The starting design is a helical minibinder of 84 residues that rests its first and third helices against a transcription factor zinc-finger domain-containing protein from Gimesia.

Target sequence: MFYYIEELCPICRTGLIGFRMCSDNKTIALLCDECGSVWLNFEEISVESALFPESPEYYVEQLQSSLALSTGAKWATKDEIDTAGFTNLIAGESDSISD

Starting binder: NVLDIIPEVFILAKKILKKLLEKYGKSELTDDVLNKIKNFALNLFKRKVKEIEEEITEEVEKAKKILERALDRVFEKLKRRINQ

A model of the two together, with the target as the first chain:
Amino acid sequence: MFYYIEELCPICRTGLIGFRMCSDNKTIALLCDECGSVWLNFEEISVESALFPESPEYYVEQLQSSLALSTGAKWATKDEIDTAGFTNLIAGESDSISD
Amino acid sequence: NVLDIIPEVFILAKKILKKLLEKYGKSELTDDVLNKIKNFALNLFKRKVKEIEEEITEEVEKAKKILERALDRVFEKLKRRINQ
């Protein structure tokens, strides 16, 4: 289960963009559940601002942290999103889990 | 724009995967079949790029890599579900 924002992924146009707790267990980034595109600026969800970290770790240099499940990253919990101050950006939740 | 082709091809590739899964089941979605779907999608991407006659080869290669990575993620997640 993950929480997502109102904007649909502009890269694949089908994916929900979820709150991802990175491998540092501190930073929350935005991750498309389907195509894996990443955004760091929660106010600019565009094709131009998207990052495309590579497998298998999905490392993001700007964060010095990884988004892959195998590195300890996970979908952020409601409490983690609230603590980070992003509660107002939550548009819904999905029970679809494959990661 | 070349990047606008990505969602068109990605959606089609996912529809093909869904139809194959519905018709033949998980046992027929071997690595060979998944690679054939990926190659079909990448070739379709190339054909659609030619229709707009883009001259920026670096931008085309970047868009192709984005599409390929997106497909690899879909297949990786599917394989995880099949193996669980």

On the first helix, Pro7 and Phe10 cover the target's Cys12, while Asp4 and Lys14 form salt bridges with the target's Arg13 and Glu34. The third helix lies along the target's Asp33 to Gly36 and reaches its Phe52 and Tyr58. Every structure and every shift in binding described here comes from computation, not measurement. Each mutant of the binder is built on and compared with the incumbent, the best design so far.

How does the binder fare with phenylalanine in place of Lys14 and histidine in place of Arg69?

Prediction: The mutant scores below the incumbent. Lys14 bonds to the target's Thr14 and Glu34, and Arg69 to the backbone of its Gly36. The mutant cannot be placed reliably, but phenylalanine can make neither of lysine's polar bonds, which may contribute.

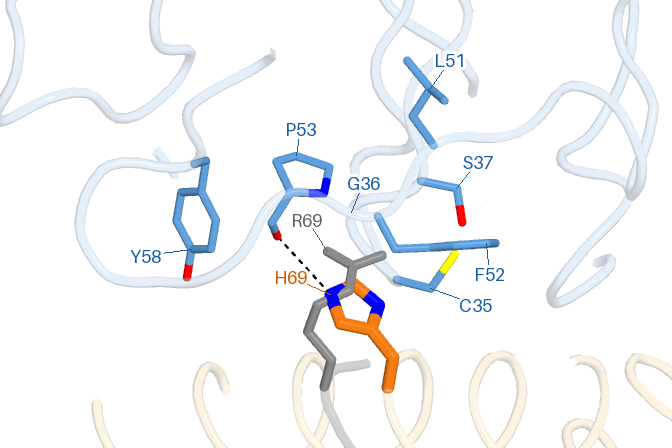
Histidine in place of Arg69 near the target's Gly36 and Phe52, with the old side chain gray, the new one orange and target residues blue. The close-ups each come from a single predicted structure, whose polar contacts are dashed; the text follows the consensus of the predictions, so the two can differ.

What does tryptophan in place of Arg69 do alone?

Prediction: It is strongly disfavored by the calculation. Arginine both hydrogen-bonds to the target's Gly36 and leans on its Phe52. The new binding mode is uncertain, but a broad, rigid ring may fit poorly where a flexible chain lies.

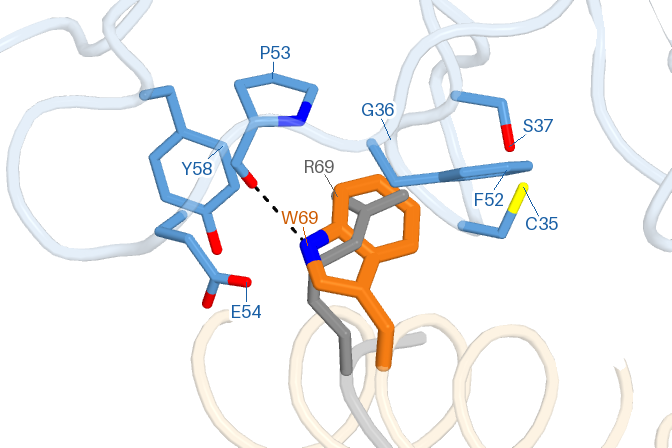
Tryptophan in place of Arg69, beside the target's Gly36 and Phe52.

What about glutamate in place of Pro7 with proline in place of Arg69?

Prediction: The predicted effect is strongly negative, and no dependable arrangement emerges. Glutamate brings charge to the spot where Pro7 covers the target's Cys12 and Arg13, while proline at 69 could kink the third helix. Either might be responsible.

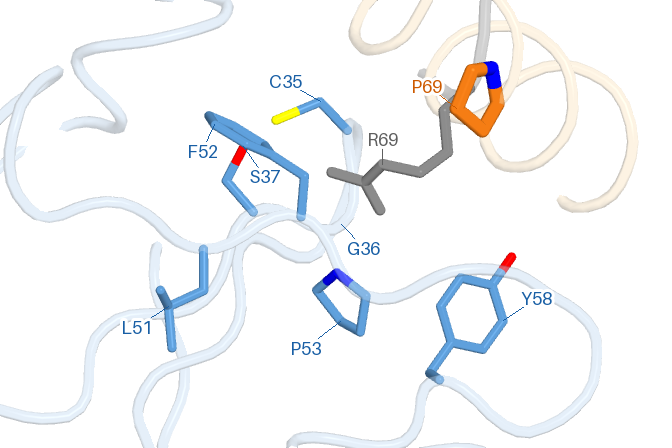
Proline in place of Arg69, overlaid on the earlier pose near the target's Gly36 and Phe52.

How does leucine in place of Ala70 compare?

Prediction: It scores far below the incumbent. Alanine's methyl group sits against the target's Cys35. Leucine's contacts are unresolved, but since it is also nonpolar, its size is the likely problem.

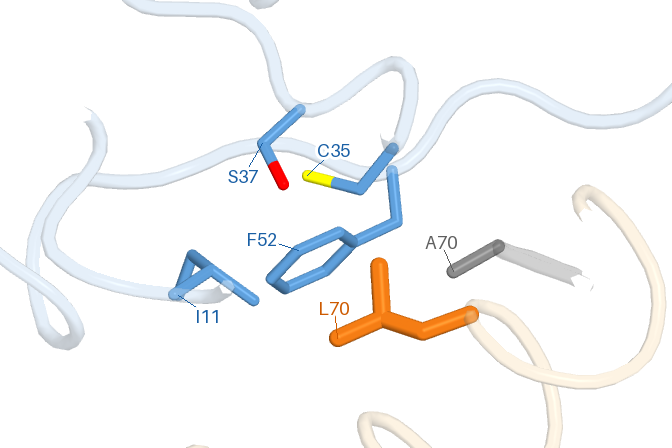
Leucine in place of Ala70, with the target's Ile11, Cys35 and Phe52.

What follows from glutamine in place of Pro7 and histidine in place of Lys77?

Prediction: The pair is predicted to be very harmful, leaving the binder's placement in doubt. Lys77 forms a salt bridge with the target's Asp33 that a mostly neutral histidine would struggle to keep. Glutamine also replaces the compact ring on the target's Cys12, so the cause is ambiguous.

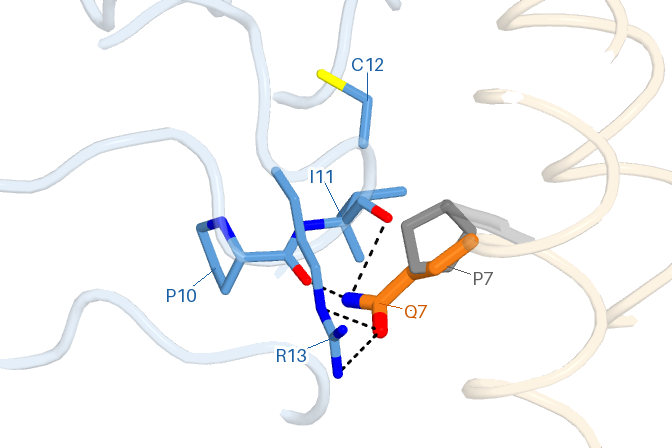
Glutamine in place of Pro7, near the target's Cys12 and Arg13.

What is the effect of lysine in place of Ala70?

Prediction: The calculation strongly disfavors it and offers no trustworthy structure. A long, charged chain probably suits the close contact with the target's Cys35 no better than leucine does.

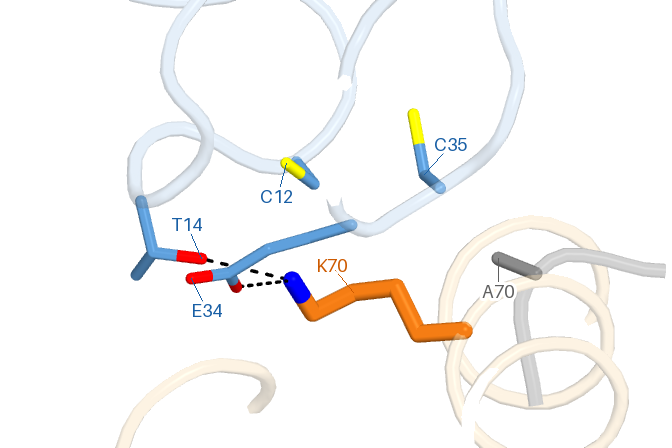
Lysine in place of Ala70, among the target's Cys12, Glu34 and Cys35.

How about tryptophan in place of Phe40 with asparagine in place of Arg69?

Prediction: This mutant is favored and becomes the incumbent. Asn69 gives up arginine's contacts with the target's Gly36 and Phe52 and hydrogen-bonds to the backbone of its Pro53, a task suited to a short amide. The binder's Lys65 now meets the target's Glu54, and its Arg73 loses touch with Gly36 but gains a salt bridge to Asp33. Position 40 has no lasting target contact before or after, though a contribution from it cannot be excluded.

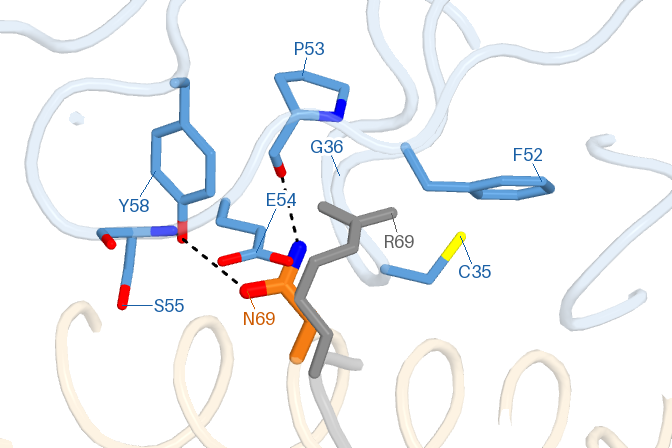
Asparagine in place of Arg69, beside the target's Gly36, Phe52 and Pro53.

What happens with leucine in place of Pro7 and tyrosine in place of Glu76?

Prediction: The mutant falls far below the incumbent, and its docking is uncertain. Leucine may crowd the target's Cys12 and Arg13, where proline fits, or tyrosine may fail to reproduce Glu76's hydrogen bond to the target's Tyr58.

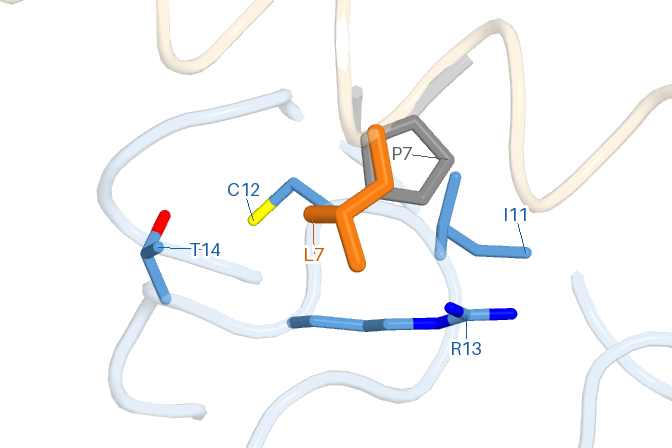
Leucine in place of Pro7, overlaid on the earlier pose by the target's Cys12 and Arg13.

How does phenylalanine in place of Gln84 affect the design?

Prediction: The predicted effect is negative. Neither residue holds a stable contact from the binder's tail. The binder's Arg73 loses some packing against the target's Asp33, but the contacts offer no clear explanation.

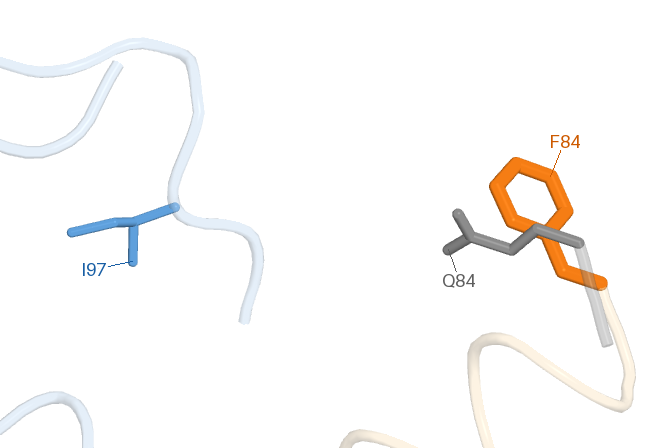
Phenylalanine in place of Gln84, with the target's Ile97.

What comes of glutamate in place of Ile6 and leucine in place of Asp72?

Prediction: Together they are heavily disfavored, with no reliable complex. Ile6 only grazes the target's Ile11, and Asp72 its Ser55, so lost contacts explain little. Placing a charge near the target's nonpolar Ile11 is one possible cost.

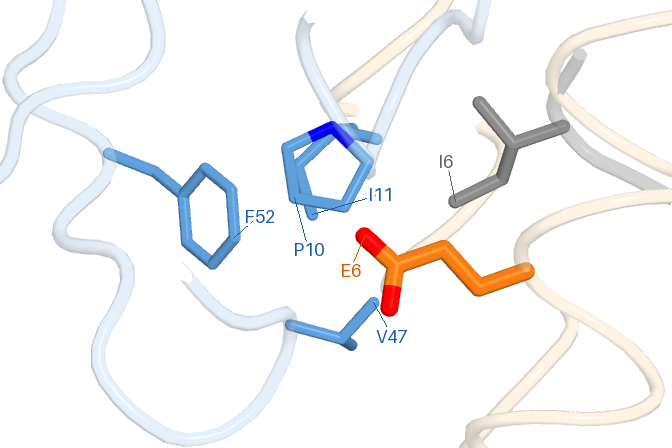
Glutamate in place of Ile6, overlaid on the earlier pose near the target's Ile11, Val47 and Phe52.

What about methionine in place of Ala70 with valine in place of Arg80?

Prediction: This mutant scores far below the incumbent. Met70 keeps alanine's contact with the target's Cys35 and adds Ile11 and Cys12. Val80 rests on the target's Ser98, whereas arginine merely brushes its Leu69 and Asp99. However, the binder's Phe10 loses the target's Glu34, suggesting that bulk at 70 may disturb neighboring contacts.

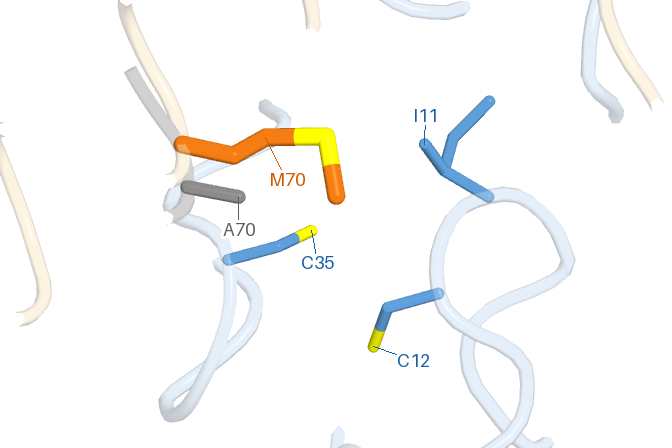
Methionine in place of Ala70, with the target's Ile11, Cys12 and Cys35.

How does the binder respond to serine in place of both Pro7 and Ala70?

Prediction: The effect is predicted to be very harmful, and the binder has no well-defined position. Serine is small, so crowding is a weak explanation. Hydroxyl groups may be poor substitutes for nonpolar contact with the target's Cys12 and Cys35, though the two mutations cannot be separated.

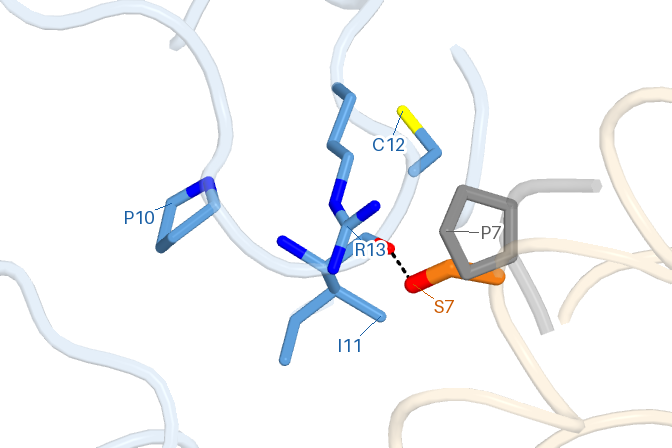
Serine in place of Pro7, near the target's Cys12 and Arg13.

What does isoleucine in place of Leu3 do?

Prediction: It is predicted to be helpful and is carried forward. In the incumbent, Leu3 only skims the target's Val47, whereas isoleucine settles against it, probably because its branching fits that nonpolar surface better. The binder's Glu76 also gains packing against the target's Tyr58.

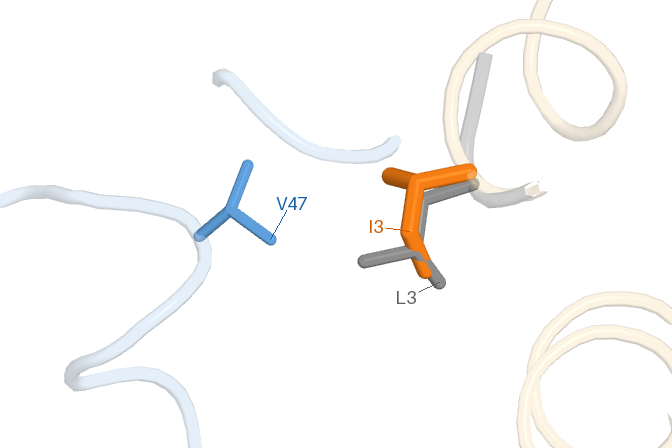
Isoleucine in place of Leu3, beside the target's Val47.

What follows from phenylalanine in place of Lys15 and tryptophan in place of Arg73?

Prediction: The mutant scores above the incumbent and replaces it. Arg73's salt bridges to the target's Asp33 and Asp99 disappear, as does its bond to Cys32. Trp73 keeps a hydrogen bond to the Asp33 backbone and spreads over the target's Leu31, Glu34, Cys35, Gly36 and Tyr58, while its own backbone bonds to Tyr58. That broad coverage plausibly outweighs the lost charge pairing and the loss of the binder's Glu76 contacts with Tyr58. Position 15 has no persistent target contact either way, but its share is untested.

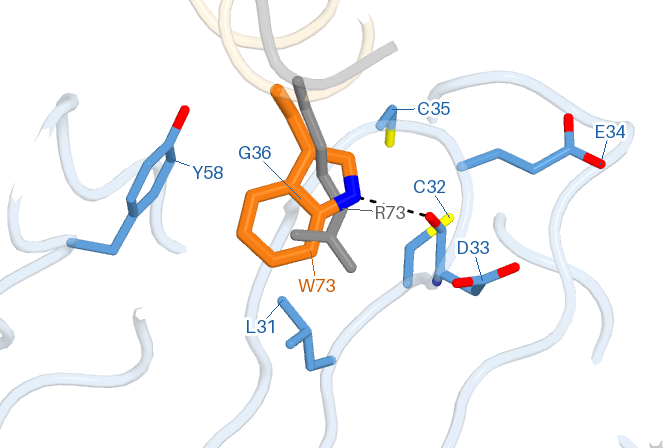
Tryptophan in place of Arg73, among the target's Leu31, Asp33, Gly36 and Tyr58.

How does tyrosine in place of Val74 compare?

Prediction: The predicted effect is positive, and the mutation stays. Valine hardly reaches the target's Glu34, while the longer aromatic side chain lies against it, likely covering more surface. The binder's Glu76 also recovers its hydrogen bond and packing with the target's Tyr58.

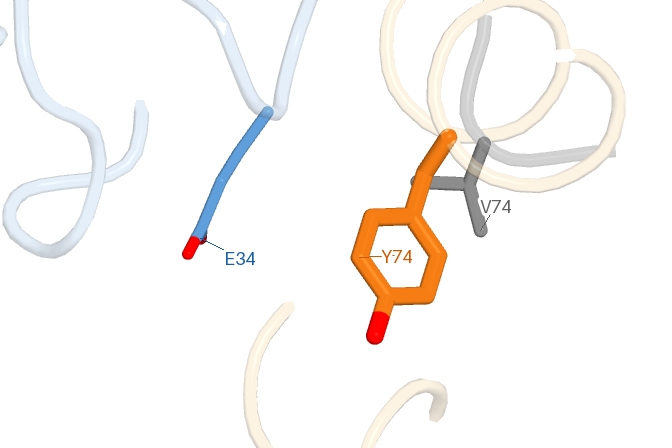
Tyrosine in place of Val74, beside the target's Glu34.

What happens with alanine in place of Val49 and leucine in place of Ala70?

Prediction: The calculation strongly disfavors the pair. Position 49 makes no regular target contact in either form. Leu70 adds the target's Ile11 and Phe52 to alanine's Cys35 contact, but the binder's Ile3, Phe10 and Lys65 lose their packing against the target's Val47, Glu34 and Glu54, respectively. Given leucine's earlier result alone, it probably wedges the surfaces apart.

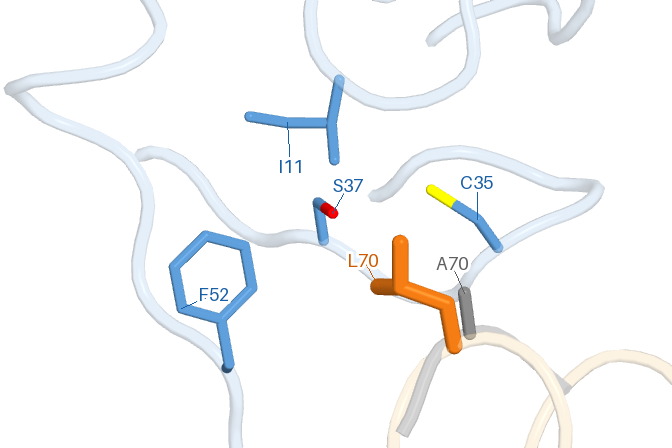
Leucine in place of Ala70, near the target's Ile11, Cys35 and Phe52.

What about threonine in place of Ile3 with aspartate in place of Phe10?

Prediction: The mutant scores far below the incumbent and cannot be positioned with confidence. Threonine offers the target's Val47 less nonpolar surface. Aspartate removes the ring covering the target's Cys12, Glu34 and Cys35 and may repel Glu34.

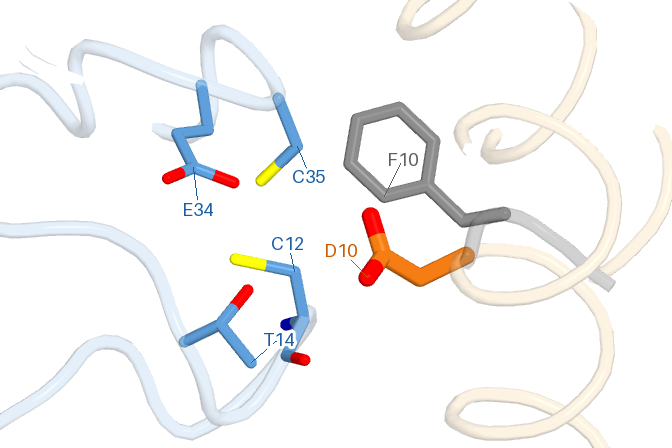
Aspartate in place of Phe10, with the target's Cys12, Glu34 and Cys35.

The best design overall carries Ile3, Phe15, Trp40, Asn69, Trp73 and Tyr74. It scores far above the starting design, and its interface is modelled with confidence.

Final binder: NVIDIIPEVFILAKFILKKLLEKYGKSELTDDVLNKIKNWALNLFKRKVKEIEEEITEEVEKAKKILENALDWYFEKLKRRINQ

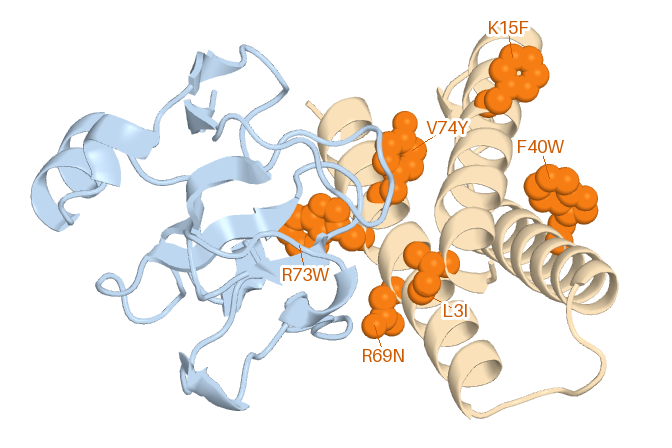
The whole final complex, with the target pale blue, the binder pale orange and side chains that differ from the start as orange spheres.

The predictions favor close nonpolar cover of the target's Cys12 and Cys35 by the binder's Pro7, Phe10 and Ala70. The evidence is clearest for a small residue at 70, since Pro7 and Phe10 are only ever changed alongside other positions. Around that center, the calculations prefer isoleucine at 3 against the target's Val47 and tyrosine at 74 against its Glu34. Tryptophan at 73, spanning the target's Leu31 to Tyr58 patch, and a short amide at 69, which ends up bonded to the backbone of its Phe52, are each favored as part of a pair.

Polar partners complete the modelled interface: the binder's Asp4, Lys14, Lys65, Glu76 and Lys77 meet the target's Arg13, Glu34, Glu54, Tyr58 and Asp33, respectively. The predictions argue against bulk or charge at 70 and tryptophan at 69 and, less directly, against replacing Pro7 or putting acidic residues at 6 or 10. Extra contacts at one position are no predicted gain when they come at the cost of the fit elsewhere.